# A nanobody against a cyanobacterial TIGR03792 family protein

The surface covered by this nanobody had two parts. On one side, strands of the target, a TIGR03792 family protein from Cyanobacteriota, offered hydrophobic side chains and accessible backbone. On the other, a helical stretch mixed nonpolar and charged residues. All structures and binding effects described here were computed, not measured.

Target sequence: MVIEWLTFEMAPEHRERFIQADTEIWTAALSQYSGFVSKEIWIDPARENQVTAVIRWSTREAWKSIPGDALEPVAQRFNQALEFDYEMVESREFQVRRFPTTT

Starting nanobody: QVQLVESGGGLVQAGGSLRLSCAASGFISRVLVSGWYRQAPGKQRELVAAITVNGDTEYGDSVKGRFTISRGNAKNTVYLQMNSLSVEDTAVYYCARTITNTDDLRNPGNWNYWGQGTQVTVSS

In silico complex, binder last:
């Protein structure tokens, strides 16, 4: 399992609209791929202008095989829905080394 | 659609310097990597420099130590500082950006946005 970790910046008053549009457009589009496992939105309470998206992919190959030309229309639709500027400021990848134990 | 526009190209003497700039005509979201390619006459387009959203850089072997990629204060602008130029650096230089999560930045097919190119000519 691989984690895609993305941090975005925007005006604080736009943050909730960004999160809503991300769910309706980006999460809806990515969830169509068989490698998509889950997505969470994290908020750092000390950084009101930031939103972090945490996406779980089943394998790195499943994630990396998604063509850029498939993603570009989704990005355009998302940007049209927002009507405000934002910036991606960080992109990280993590590999899950140990999963939580329930017992 | 958003266009990338290069500037700063021209004629320069060997040993000289140039600074290329790349600006987008509008907003591009989720840019993971920005870069510069070049194509000399009769050659394939090759990676010159790349900078990630995190600020990590990669350079082509022939330009390492002489060229520097950087981002401007307005994040929408990318620069290529070219020092110690030689005739071998004569090419059309293209800026490029990708929203694709790829490990292979040396493959031109992995880049989503391209500029029209700016000519750099180094005279001996």
């Amino acid at each position: 399992m691989v984690i895609e970790w993305l941090t975005f910046e925007m005006a604080p008053e736009h943050r909730e609209r960004f999160i809503q549009a991300d769910t309706e457009i980006w999460t809806a589009a990515l969830s169509q791929y068989s490698g998509f496992v889950s997505k969470e939105i994290w908020i750092d309470p000390a950084r009101e202008n930031q939103v972090t998206a945490v996406i779980r992919w089943s394998t790195r190959e499943a994630w990396k095989s998604i063509p850029g030309d498939a993603l570009e229309p989704v990005a355009q639709r998302f940007n049209q829905a927002l009507e405000f500027d934002y910036e991606m400021v960080e992109s990280r990848e993590f590999q899950v080394r140990r999963f939580p134990t329930t017992t | 659609q958003v266009q990338l526009v290069e500037s700063g190209g021209g004629l320069v003497q060997a040993g000289g310097s140039l600074r290329l700039s790349c600006a987008a005509s509008g907003f591009i979201s989720r840019v993971l990597v920005s870069g510069w390619y070049r194509q000399a006459p009769g050659k394939q387009r090759e990676l010159v420099a790349a900078i990630t959203v995190n600020g990590d850089t990669e350079y082509g072997d022939s330009v390492k130590g002489r060229f520097t990629i950087s981002r401007g204060n307005a994040k929408n602008t990318v620069y290529l500082q070219m020092n110690s130029l030689s005739v071998e650096d004569t090419a059309v230089y293209y800026c490029a950006r990708t929203i694709t999560n790829t490990d292979d930045l040396r493959n031109p097919g992995n880049w989503n946005y391209w500029g029209q190119g700016t000519q750099v000519t180094v005279s001996s």

Residues are numbered sequentially along each chain, not by an antibody scheme. The binder's CDR1 and CDR2 loops lay mainly against the strands, while CDR3 met the helical stretch. Each round began from the running best, and its mutations were carried forward only if the design improved.

## The three binding loops

Round 1 changed Asn101 to Ser in CDR3, and predicted binding stayed about level. Both side chains rested against target Trp63 and Lys64 and hydrogen-bonded to the lysine, so the smaller one apparently did the same job.

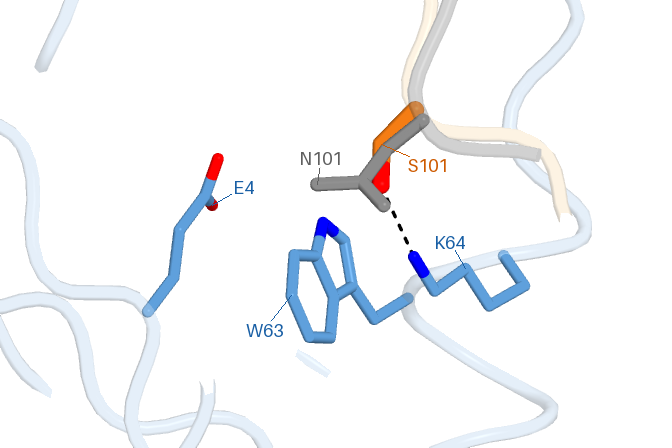
Asn101 to Ser near target Trp63 and Lys64, with the old side chain gray, the new one orange and target residues blue. In every panel, a dashed line is a polar contact in that particular model; the description keeps to bonds found in a majority of the models.

Round 2 combined Arg30 to Ser in CDR1 with Asn54 to Tyr in CDR2, giving a far poorer predicted binder. Arg30 had lain against target Phe8, Trp26 and Met88, and Asn54 had hydrogen-bonded to the backbone of target Ser91. The variant could not be placed reliably, so its contacts were unknown.

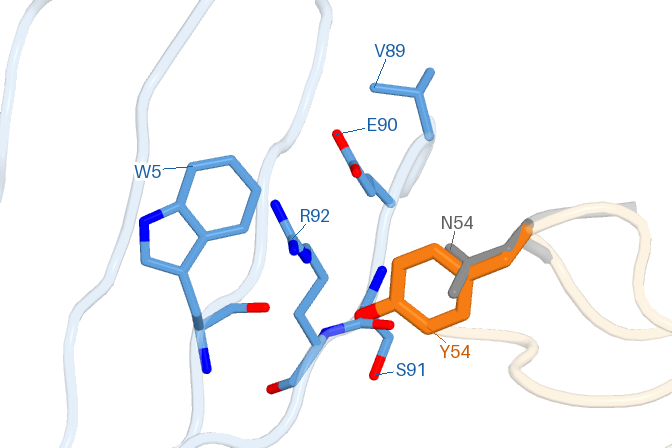
Asn54 to Tyr, laid onto the earlier design's pose, near target Val89 through Arg92.

In round 3, Arg30 to Tyr with Asn101 to Ser was computed to be favorable and became the running best. Tyr30 kept the arginine's partners and added target Leu6 and Tyr86, while Ser101 preserved the asparagine's contacts. Since the serine alone had been neutral, the gain probably came from fitting an aromatic ring into this largely hydrophobic patch.

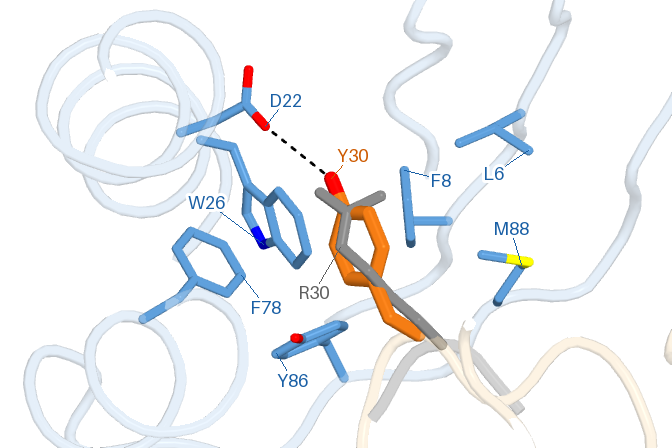
Arg30 to Tyr among target Leu6, Phe8, Trp26, Tyr86 and Met88.

Round 4 tried Thr100 to Trp and Ser101 to Asn in CDR3, with little computed effect. Trp100 exchanged contact with target Gly68 for Trp63, Ile66 and Leu71, including a hydrogen bond to the Ile66 backbone. Asn101, however, lost the serine's hold and only grazed target Lys64, so gains and losses may have cancelled.

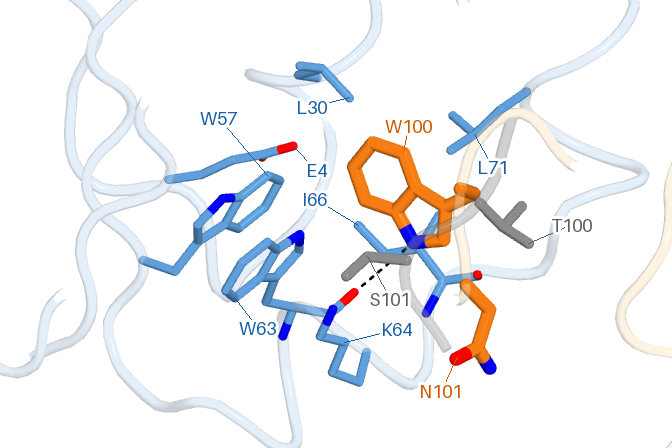
Thr100 to Trp and Ser101 to Asn near target Trp63, Lys64, Ile66 and Leu71.

## The strands and the hydrophobic patch

Asn54 to Leu, alone in round 5, was computed to be strongly unfavorable. No dependable pose emerged. Leucine is close to asparagine in size but lacks its amide, which suggested that the hydrogen bond to the backbone of target Ser91 mattered.

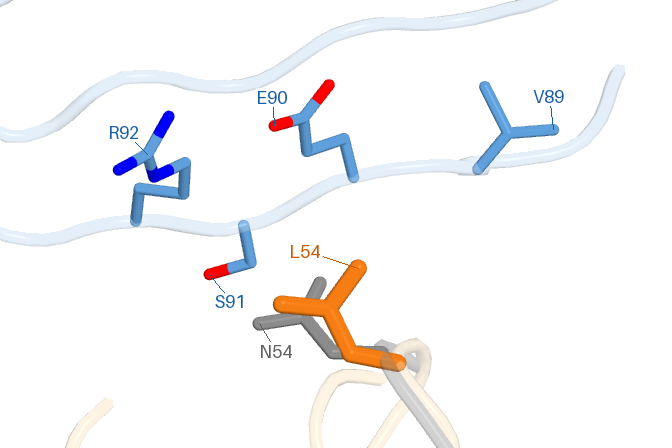
Asn54 to Leu beside target Val89, Glu90, Ser91 and Arg92.

Round 6 paired Tyr30 to Phe with Asp103 to Ser in CDR3 and produced a poorer predicted binder. Phe30 no longer reached target Leu6 or Tyr86, and Ser103 gave up the salt bridge to target Arg60. Binder Phe27 also slipped from target Asn79 and Asp85. Either the missing hydroxyl or the missing charge could have been responsible.

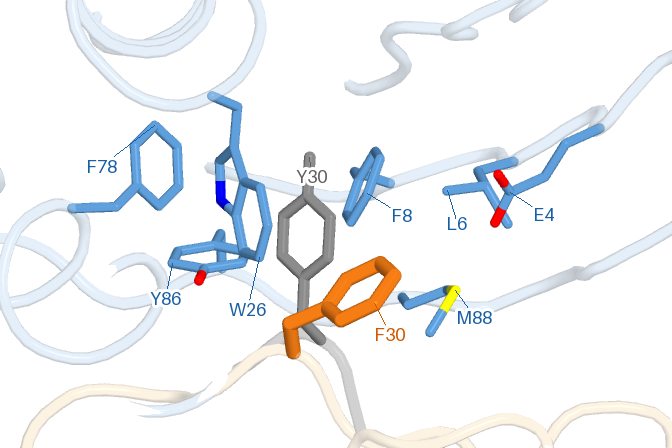
Tyr30 to Phe among target Leu6, Phe8, Trp26, Tyr86 and Met88.

In round 7, Ser29 to Gln in CDR1 and Val53 to Ile in CDR2 were together computed to be unfavorable. Gln29 kept a hydrogen bond to target Asn79 but lost the one to Tyr86. Ile53 still touched target Met88, Glu90 and Ser91, but not Val89. One or both larger side chains may have fitted less well.

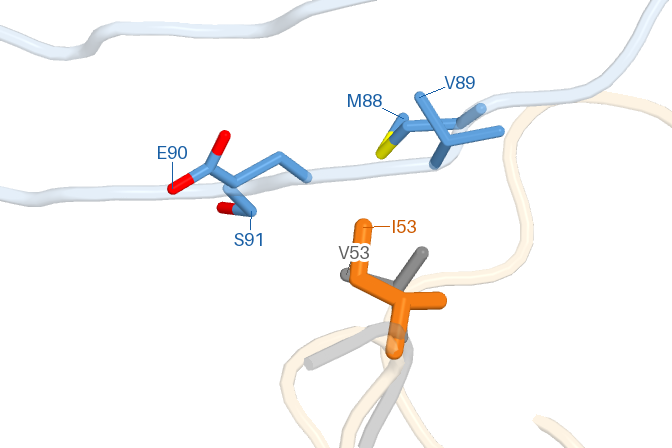
Val53 to Ile beside target Met88 through Ser91.

Round 8 introduced Leu32 to Met in CDR1 and Asn54 to Arg, and the result was a poorer predicted binder. Met32 reached target Leu6 as well as Met88, and binder Ser101 gained a backbone hydrogen bond with target Lys64. Arg54 formed a salt bridge with target Glu90, but lost the Ser91 hydrogen bond and approached the target's like-charged Arg92. Binder Val53 also left target Ser91. These costs seemed to outweigh the new contacts.

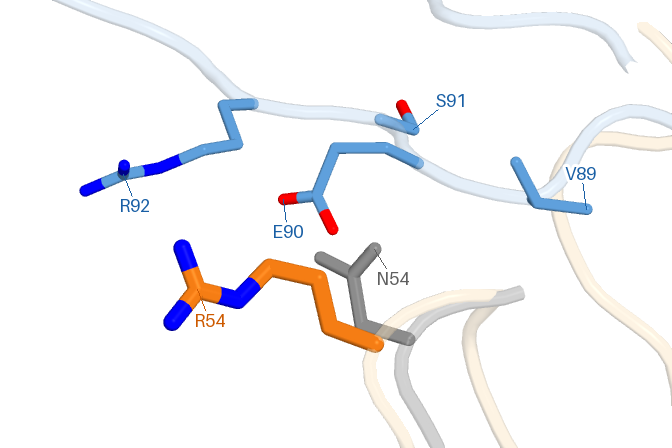
Asn54 to Arg near target Glu90, Ser91 and Arg92.

Tyr30 to Lys with Ser101 to Tyr, in round 9, was computed to be unfavorable. Lys30 formed a salt bridge with target Glu4 but abandoned the target aromatics Phe8, Trp26 and Tyr86, plausibly a poor exchange. Tyr101 hydrogen-bonded to target Arg60 instead of Lys64, and binder Asn112 lost its bond to the backbone of target Gly68.

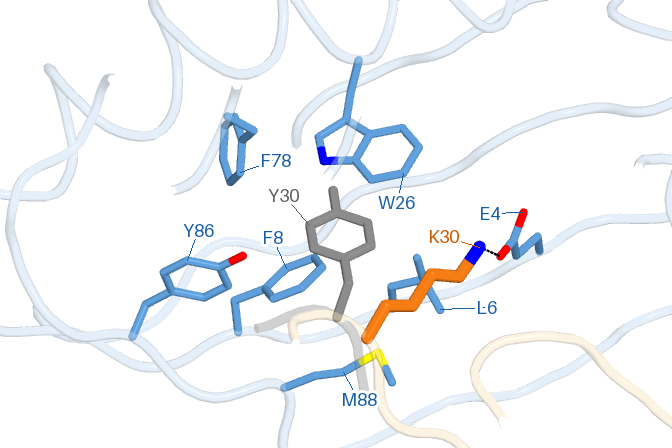
Tyr30 to Lys with target Glu4, Leu6, Phe8, Trp26 and Tyr86.

Round 10, Tyr30 to Met plus Asp103 to Trp, yielded a poorer predicted binder. Met30 retained only target Phe8 and Trp26. Trp103 leaned on target Arg60 and Lys64 but could not form the aspartate's salt bridge. As in round 6, the two losses could not be separated.

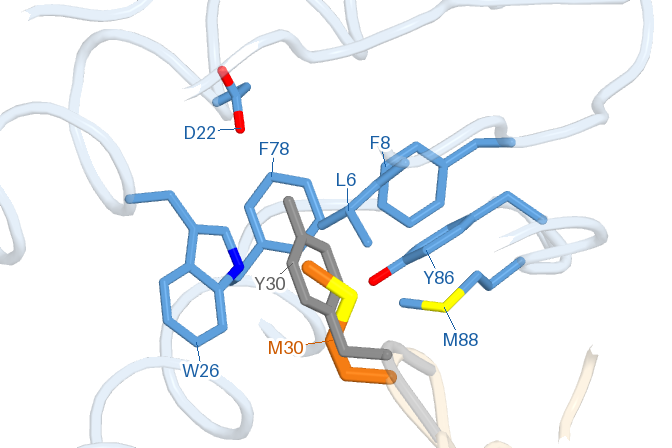
Tyr30 to Met among target Leu6, Phe8, Trp26, Tyr86 and Met88.

Round 11 made Asn54 to Asp and, in CDR3, Tyr113 to Phe, a pair computed to be highly unfavorable. The model found no trustworthy placement. Aspartate lacks the amide's hydrogen-bond donor and may have been repelled by target Glu90, although the change at Tyr113, which had touched target Glu72, could also have contributed.

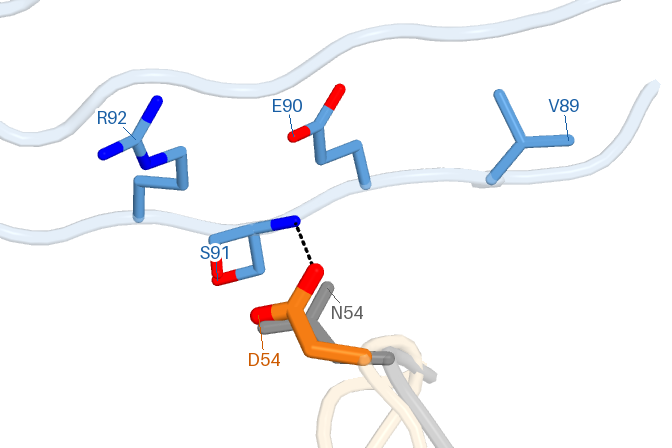
Asn54 to Asp beside target Val89 through Arg92.

## CDR3 along the helical stretch

Round 12 changed Thr100 to Lys, and this better predicted binder became the running best. Lys100 kept the contact with target Gly68 and added hydrogen bonds to the backbone of target Lys64 and Ile66. Carbonyl oxygens are often left exposed where a helix ends, and the lysine's long reach and charged tip probably suited them.

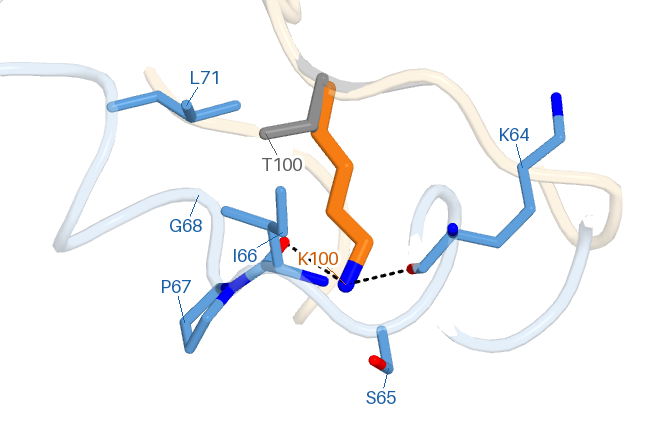
Thr100 to Lys near target Lys64, Ile66 and Gly68.

Round 13 changed Ile99 to Tyr and gave a much poorer predicted binder. Tyr99 still met target Leu71 and Glu72, adding Ala75 and a hydrogen bond to the Glu72 backbone. Yet binder Asn112 lost its bond to target Gly68, and binder Tyr113 came off target Glu72. The bulky ring may have displaced other parts of the loop.

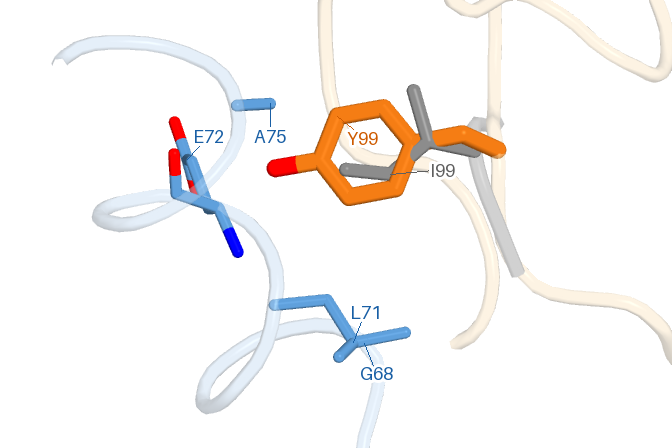
Ile99 to Tyr beside target Gly68, Leu71, Glu72 and Ala75.

In round 14, Lys100 to Tyr with Asp103 to Pro was computed to be very unfavorable. Tyr100 touched target Gly68 without the lysine's hydrogen bonds, and Pro103 forfeited the salt bridge to target Arg60. Binder Ile99 and Asn112 also lost contacts, while Phe27 and Ser29 gained some. Proline's rigidity may have compounded the losses by reshaping CDR3.

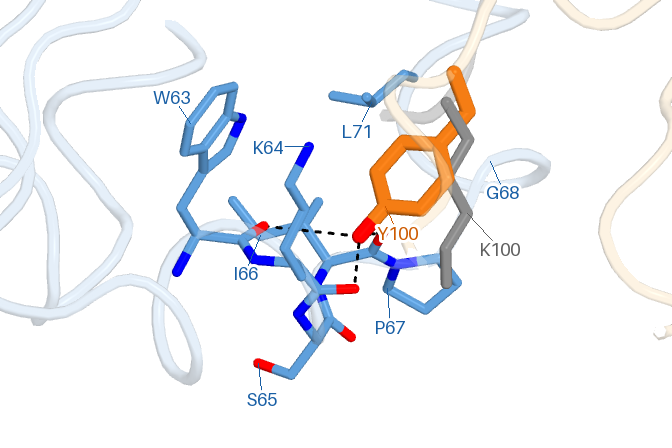
Lys100 to Tyr near target Lys64, Ile66 and Gly68.

## Around target Met88 and Glu72

Round 15 combined Ser29 to Gly with Leu32 to Phe, making a better predicted binder that became the running best. Ser29 had rested on target Tyr86, whereas Gly29 formed a backbone-to-backbone hydrogen bond with target Met88, perhaps allowed by glycine's flexibility. Phe32 extended the leucine's contact with target Met88 to Leu6 and Ser91. In CDR3, Ser101 lost its packing, and Asn112 traded target Gly68 for Glu72. Neither mutation was tested alone.

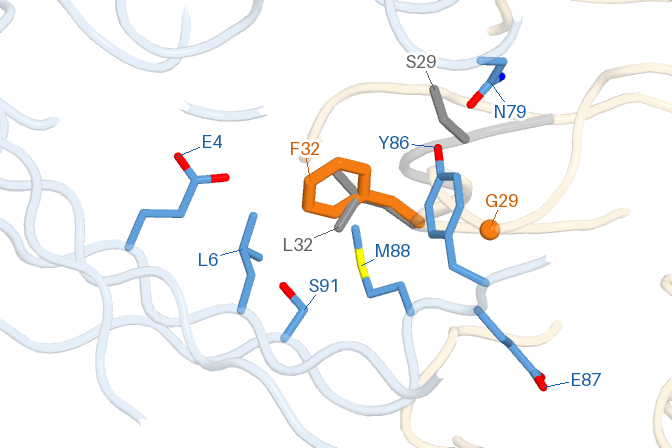
Ser29 to Gly and Leu32 to Phe with target Leu6, Tyr86, Met88 and Ser91.

Val31 to Ile in CDR1 and Tyr113 to Arg, in round 16, left predicted binding essentially unchanged. Both valine and isoleucine merely brushed target Met88. Arg113 turned a faint contact with target Glu72 into a salt bridge, but binder Asn112 lost that same partner, possibly offsetting the gain.

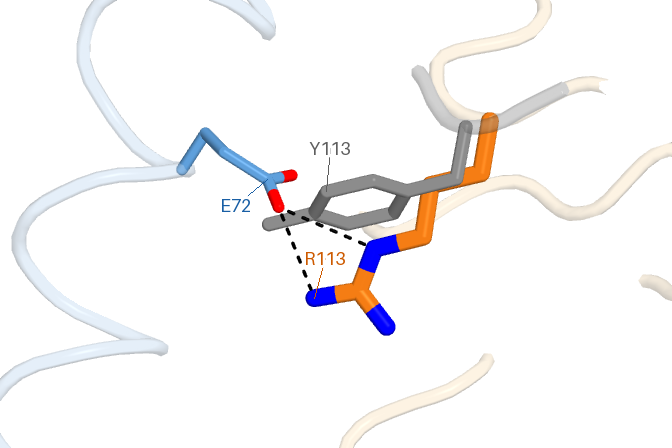
Tyr113 to Arg beside target Glu72.

## The whole interface

The overall best came from round 15 and was a far better predicted binder than the start. It carried Ser29 to Gly, Arg30 to Tyr, Leu32 to Phe, Thr100 to Lys and Asn101 to Ser.

Final nanobody: QVQLVESGGGLVQAGGSLRLSCAASGFIGYVFVSGWYRQAPGKQRELVAAITVNGDTEYGDSVKGRFTISRGNAKNTVYLQMNSLSVEDTAVYYCARTIKSTDDLRNPGNWNYWGQGTQVTVSS

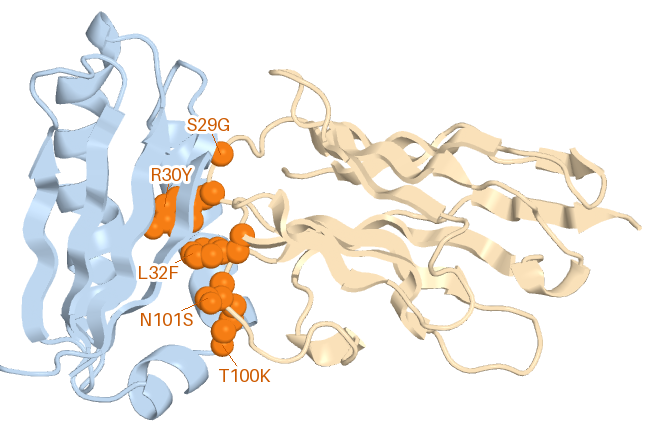
The final complex, with the target pale blue, the binder pale orange and side chains that differ from the start as orange spheres.

On the strand side, the predictions favored tyrosine at binder position 30, covering target Leu6, Phe8, Trp26, Tyr86 and Met88, with binder Gly29 and Phe32 as a pair beside it. In CDR2 they favored keeping compact Val53 and especially Asn54, whose amide met the backbone of target Ser91. On the helical side, they favored binder Ile99 against target Leu71, binder Lys100 reaching the target backbone, and binder Asp103 opposite target Arg60, although that aspartate was never varied alone. Binder position 101 accepted either serine or asparagine.

The predictions argued against replacing binder Asn54, placing a bulky ring at position 99, or trading aromatic packing and backbone hydrogen bonds for a new salt bridge.